# A minibinder against a HEPN AbiU2-like protein

The surface this binder covers is a long loop, running from acidic residues into hydrophobic ones, together with neighbouring helical patches. It belongs to a HEPN AbiU2-like domain-containing protein from Gammaproteobacteria.

Target: MENFTEVQGRFFALNSFFRSYYSFEALGDICNDYDSVYQSLNPFTHIHNVLLCDAVISWCKVFGSNKEECHWKNLISDHQAFRDRLFSELNITQKEFVAYQSKVLDFRNKWVVHYEPSYKHDVVPHFDLMLKSAVILHTFLRENVSDEFIYNGPVSIEGFGRSVGMAIMDSLKPIDQT

Starting binder, our first baseline: MKEYDIIAETKPPLTKKQSLETAKKLFPEKVKNVSDEIILKAMKVFSAYDVYKMLENGESLEEALKENQ

Folding the sequences together gives this model.
Amino acid sequence: MENFTEVQGRFFALNSFFRSYYSFEALGDICNDYDSVYQSLNPFTHIHNVLLCDAVISWCKVFGSNKEECHWKNLISDHQAFRDRLFSELNITQKEFVAYQSKVLDFRNKWVVHYEPSYKHDVVPHFDLMLKSAVILHTFLRENVSDEFIYNGPVSIEGFGRSVGMAIMDSLKPIDQT
Amino acid sequence: MKEYDIIAETKPPLTKKQSLETAKKLFPEKVKNVSDEIILKAMKVFSAYDVYKMLENGESLEEALKENQ
Repeated sequence: MENFTEVQGRFFALNSFFRSYYSFEALGDICNDYDSVYQSLNPFTHIHNVLLCDAVISWCKVFGSNKEECHWKNLISDHQAFRDRLFSELNITQKEFVAYQSKVLDFRNKWVVHYEPSYKHDVVPHFDLMLKSAVILHTFLRENVSDEFIYNGPVSIEGFGRSVGMAIMDSLKPIDQT
Repeated sequence: MKEYDIIAETKPPLTKKQSLETAKKLFPEKVKNVSDEIILKAMKVFSAYDVYKMLENGESLEEALKENQ
């Protein structure tokens, strides 16, 4: 039914989301180990916060305000068919998703736009719905790219993001040896 | 950085012709005995990115397509 030729911004945003989220997760583990081992200024705290902010920004580019150029509504023609798929696969209502979306947008507007990394994570939205919705959108876009074109990214965008996180963990393990 | 990582991060989906030309440019010895039809079929099933990784690693696209049934 859909036949996409103009998807680059959405793929870019989804790629950034999974790379930033799983890098954020990986650095969280490393930051905790660093503080416990070295008892010194943690050089990764700012980077960790920037990755959190970028993950939220990237998700909002496709699921946030309808004013976002890359919002899924500005590409997918059958809005209700996609909503039905999204909410069924997430196993939530539209009202629940809108409430969640509002929380994420509020966090983006108050913390990400101002870049105040000192704020504790007491109000950071849970990422579970961001992750699941991003996988659902990525899969839908990839499956509906025009037959004239070849999708040129990883088939499993979440698997790709996890591999980036693993590469960070593997590259930084020697920190524990001093 | 590998060229196909840059393509995946920065470029929109490529045409079939461009994707095939990219595979032949990046891995000329790996594709010289593989038909264009098989290369394109693998790219549609697995993505161009994953095909480039398979070719780099010396994996057979024909065998990968059989295993994907």

All structures and binding outcomes here are computer predictions, not measurements.

## Lys44→Thr

Binder Lys44 forms a salt bridge with target Asp147, hydrogen-bonds to Phe149's backbone and rests on Ile150. True or false: would the threonine mutant outperform the baseline?

Prediction: False, it would underperform. Threonine only grazes Ile150, and binder Lys16 also loses its bridge to Asp147. Lysine's reach and charge probably both matter.

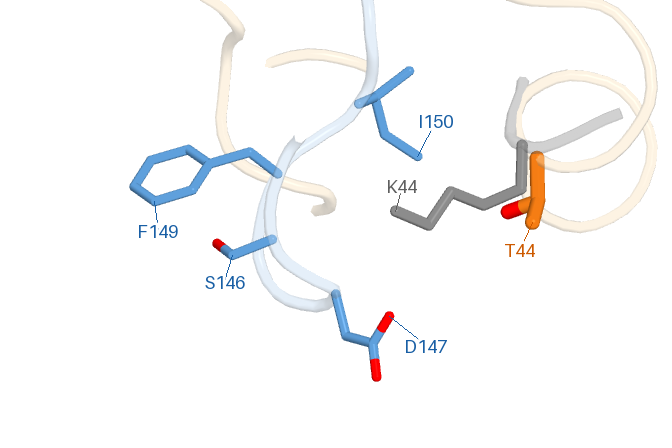
Lys44→Thr near target Asp147, Phe149 and Ile150, with the old side chain gray, the new one orange and target residues blue. Here and below, any dashes link polar atoms that lie close in one sampled model; a bond that most other predictions lack is treated as absent in the text.

## Ser47→Tyr

Ser47, in a binder loop, touches target Tyr151 and hydrogen-bonds to Gly153's backbone. Would tyrosine improve our design?

Prediction: No, a setback. The ring reaches target Arg142, Tyr151 and Val155, but the Gly153 bond disappears, as do two bonds to Asn152. Its bulk may shift the binder.

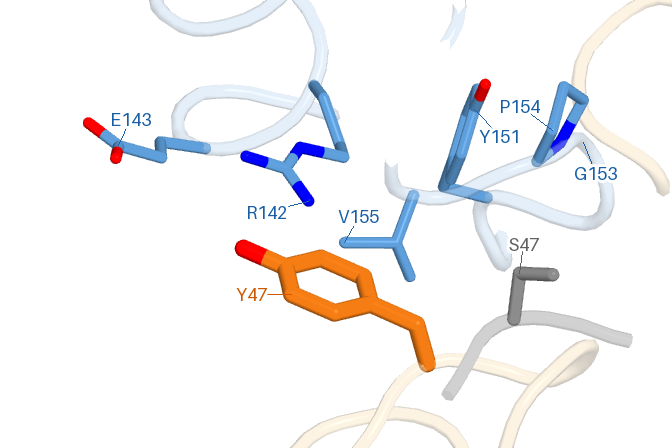
Ser47→Tyr near target Arg142, Tyr151, Gly153 and Val155.

## Pro12→Thr

The binder's loop residue Pro12 lies against target Gln8, and its backbone bonds to Asn152. Is binding better with threonine, or not?

Prediction: Not better; about unchanged. Threonine meets target Phe11, Tyr151 and Asn152. Elsewhere, hydrogen bonds gained with Asn15 may offset those lost with Asn152 and Val155. Proline stays.

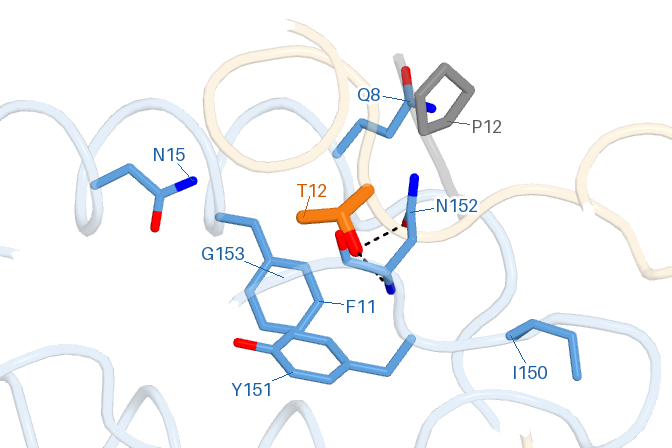
Pro12→Thr near target Gln8, Phe11, Tyr151 and Asn152.

## Tyr49→His

Tyr49, in the binder's fifth helix, covers target Gly153, Pro154 and Phe160. What does histidine do to affinity?

Prediction: Affinity decreases. Histidine keeps those partners, but its smaller, more polar ring may suit this nonpolar patch less well.

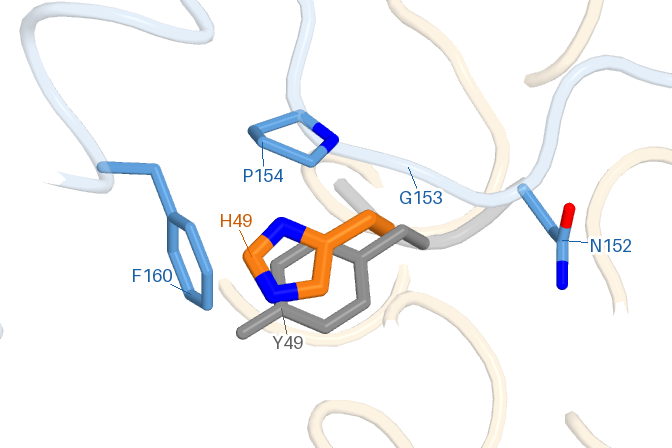
Tyr49→His near target Gly153, Pro154 and Phe160.

## Thr15→Ile

Binder Thr15, just before the second helix, leans on target Phe149. True or false: would the isoleucine mutant beat the baseline?

Prediction: False, it would fall far short, with no reliable bound arrangement. Threonine's hydroxyl may cap the helix, which isoleucine cannot do.

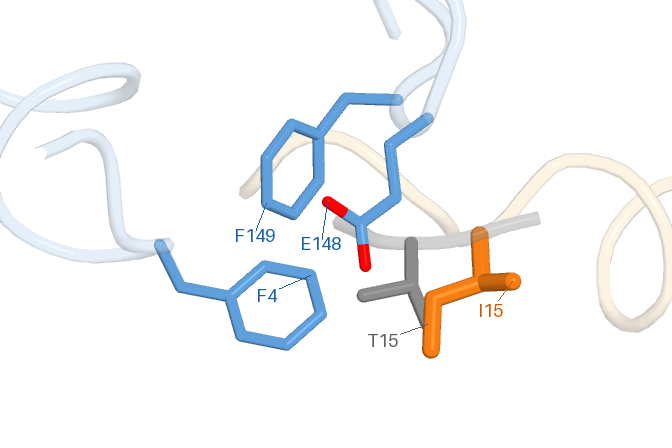
Thr15→Ile near target Phe4, Glu148 and Phe149.

## Ala48→Val

Ala48 opens the binder's fifth helix, pairing backbones with target Tyr151 and touching Asn152. Would switching to valine be an improvement?

Prediction: No, a large setback. The binder cannot be placed with confidence. A branched side chain probably crowds the closely paired backbones.

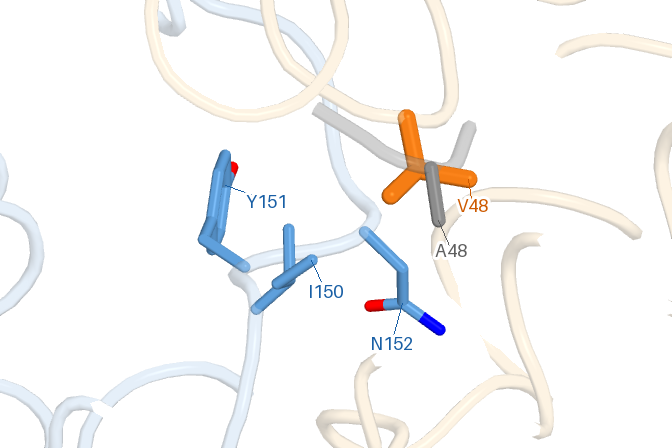
Ala48→Val near target Ile150, Tyr151 and Asn152.

## Asp50→Ile

In the same helix, binder Asp50 hydrogen-bonds to the backbone of target Val155. Is binding better with isoleucine, or not?

Prediction: It is far worse, and the complex becomes uncertain. Isoleucine's side chain cannot accept that hydrogen bond, which may be part of the reason.

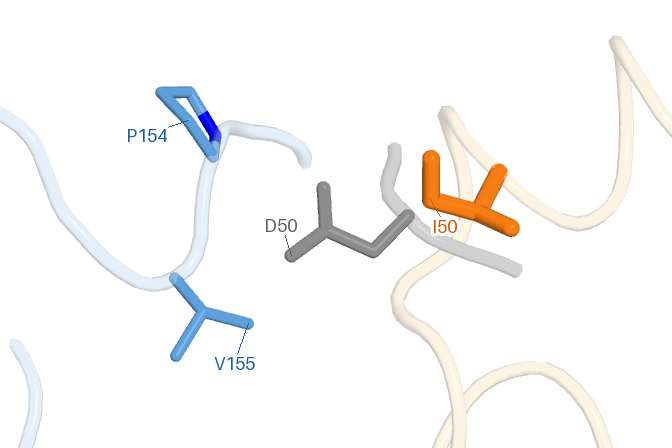
Asp50→Ile near target Pro154 and Val155.

## Phe46→Trp

Phe46, in the binder's fourth helix, only brushes target Val155. How does tryptophan affect affinity?

Prediction: Affinity falls, and no convincing placement emerges. So marginal a contact does not explain the loss.

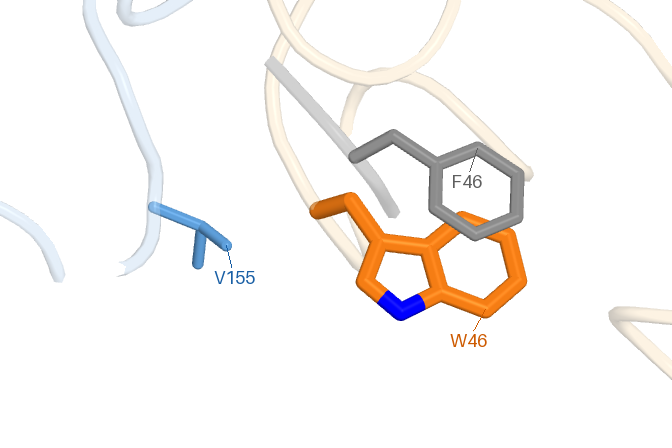
Phe46→Trp near target Val155.

## Lys11→Glu

The binder's loop residue Lys11 bonds to target Asn152 through its own backbone. True or false: would the glutamate mutant outdo the baseline?

Prediction: False, it would do worse. The bond survives, so the contacts offer no explanation. Added negative charge may be unwelcome near an acidic target.

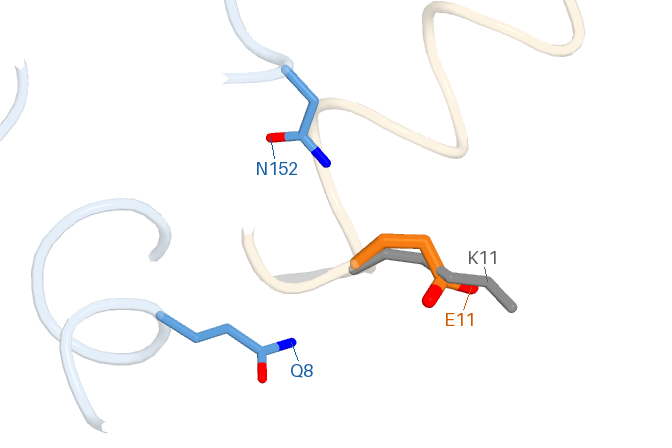
Lys11→Glu near target Gln8 and Asn152.

## Met43→Phe

Met43, in the binder's fourth helix, presses against target Ile150. Would phenylalanine give us a better binder?

Prediction: No, a major setback, leaving the binding geometry unresolved. A rigid ring may not fit where flexible methionine does.

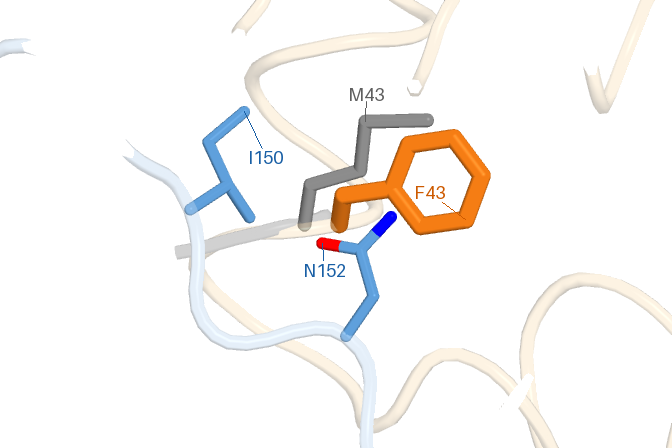
Met43→Phe near target Ile150 and Asn152.

## Lys44→Trp

Binder Lys44 engages target Asp147, Phe149 and Ile150 from the fourth helix. Is binding better with tryptophan, or not?

Prediction: It is much worse, with no dependable complex. Small and large neutral replacements both lose, suggesting that the charged tip matters.

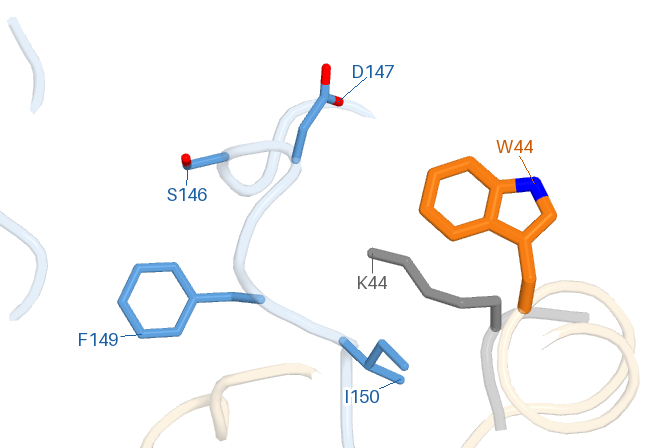
Lys44→Trp near target Asp147, Phe149 and Ile150.

## Ala48→Ser

Binder Ala48 sits against target Asn152, backbone to backbone with Tyr151. What is the effect of serine on affinity?

Prediction: Affinity increases. Serine keeps the backbone pairing and adds a side-chain hydrogen bond to Tyr151's backbone. Its hydroxyl apparently fits where valine's branches do not. This mutant becomes the baseline.

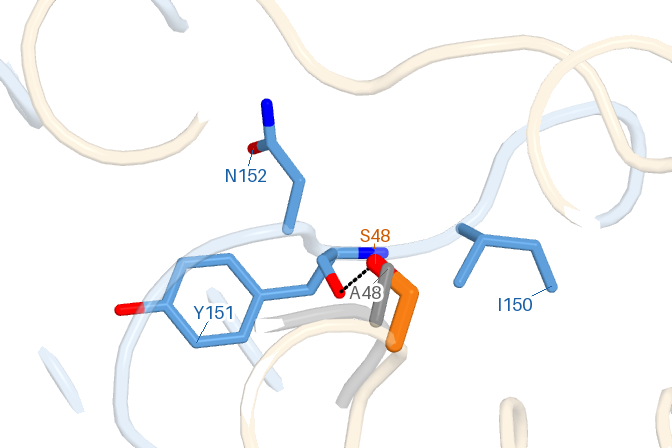
Ala48→Ser near target Ile150, Tyr151 and Asn152.

## Met43→Ile

Binder Met43 has target Ile150 as its partner. True or false: would isoleucine here outperform the new baseline?

Prediction: False, it would trail far behind, without a trustworthy bound structure. Isoleucine and phenylalanine are both hydrophobic, so methionine's unbranched shape is probably what counts.

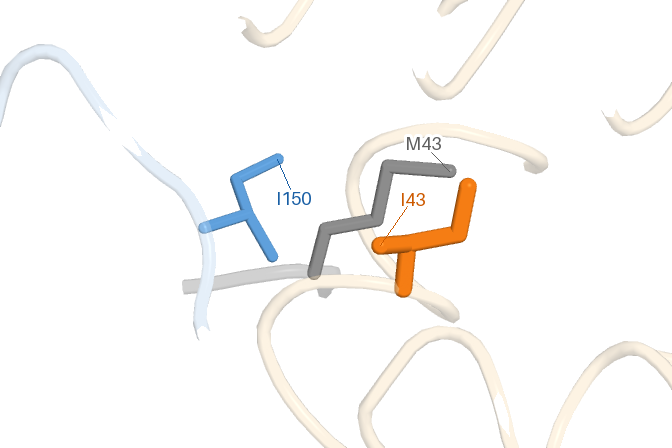
Met43→Ile near target Ile150.

## Pro13→Leu

Pro13, in a binder loop, nestles among target Val7, Phe11 and Val145. Would trading it for leucine improve the design?

Prediction: No, a step back. Leucine leaves Val7 but adds target Gln8, Phe149 and Tyr151, while binder Lys16 loses its backbone bond to target Glu148. Proline's rigidity may be worth more than the wider contact.

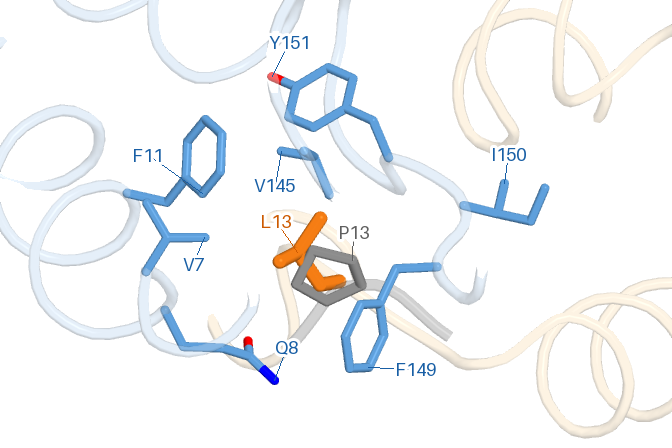
Pro13→Leu near target Val7, Phe11, Val145 and Phe149.

## Asn68→His

Asn68, in the binder's sixth helix, has no lasting contact with the target. Is binding better with histidine, or not?

Prediction: Not better; essentially the same. Histidine finds no regular partner either, which likely explains the tie. Asparagine stays.

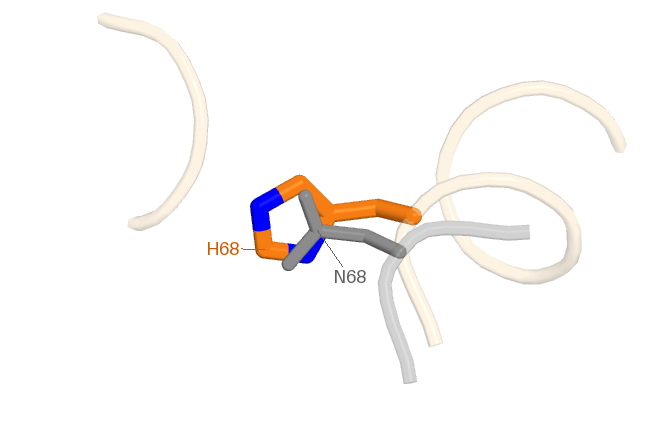
Asn68→His, with no target residue close enough to draw.

## Pro12→Thr with Ser48 present

Binder Pro12 still touches target Gln8 and bonds to Asn152. What does threonine do to affinity on this baseline?

Prediction: Affinity drops sharply, and the binder's position is in doubt. The same mutation was neutral alongside Ala48. Both positions adjoin target Tyr151 and Asn152 and may be coupled, though no contacts establish how.

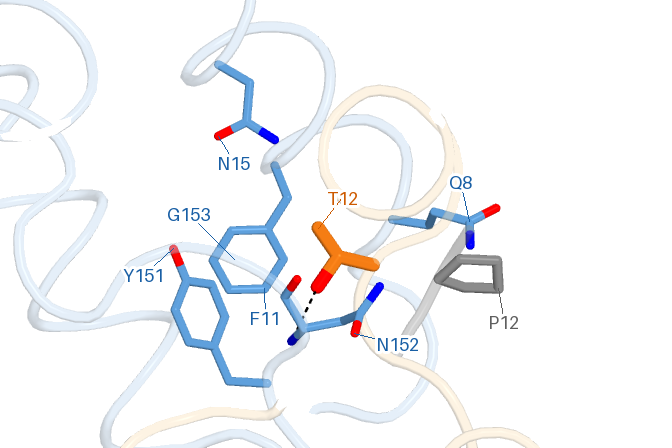
Pro12→Thr near target Gln8, Asn15, Tyr151 and Asn152.

## Glu9→Met

Glu9, in the binder's first helix, forms a salt bridge with target Arg19. True or false: would the methionine mutant surpass the baseline?

Prediction: True, it would. Methionine lies against Arg19 instead. Nonpolar contact with arginine's long side chain may be worth more than a salt bridge that competes with water. The mutation is kept.

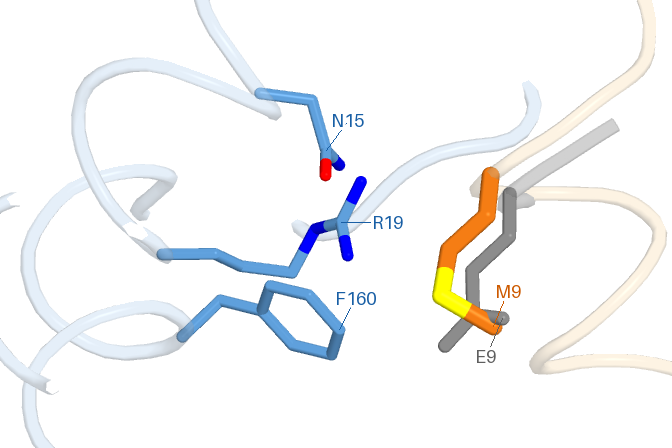
Glu9→Met near target Asn15, Arg19 and Phe160.

## Glu9→Met + Ala48→Ser

The best design carries both mutations: MKEYDIIAMTKPPLTKKQSLETAKKLFPEKVKNVSDEIILKAMKVFSSYDVYKMLENGESLEEALKENQ

It is predicted to bind far better than the starting design, with moderate confidence in the modelled interface.

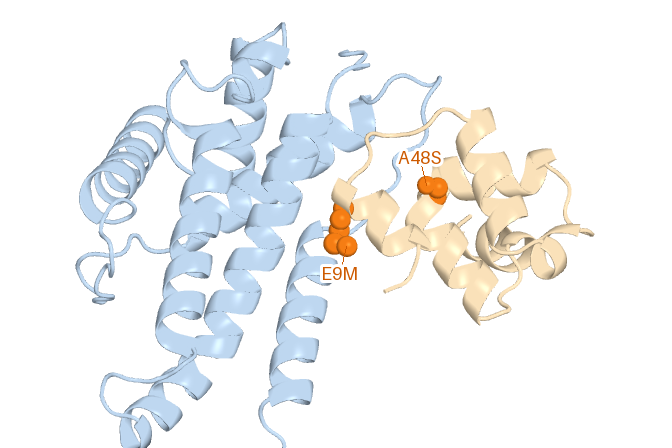
The whole complex, target pale blue and binder pale orange, with the side chains from Glu9→Met + Ala48→Ser as orange spheres.

So what does this target want? The predictions favor a binder that follows its loop closely. Binder Leu14, Lys16 and Ser48 pair backbones with target Ile150, Glu148 and Tyr151, while the small polar side chains of binder Ser47, Ser48 and Asp50 bond to the loop's backbone. Binder Lys16 and Lys44 supply positive charge for target Asp147.

Around this network, the predictions favor well-fitted nonpolar contacts: flexible Met43 on target Ile150, Tyr49 over target Pro154 and Phe160, Pro13 beside target Phe11, and Met9 on target Arg19. Pro12 and Thr15 appear worth keeping in the binder's loop.

They argue against extra bulk at binder positions 46 to 48, a ring or branch at 43, negative charge at 11, neutral residues at 44 and a hydrophobic one at 50. A mutation that looks harmless on one baseline also needs checking again on the next.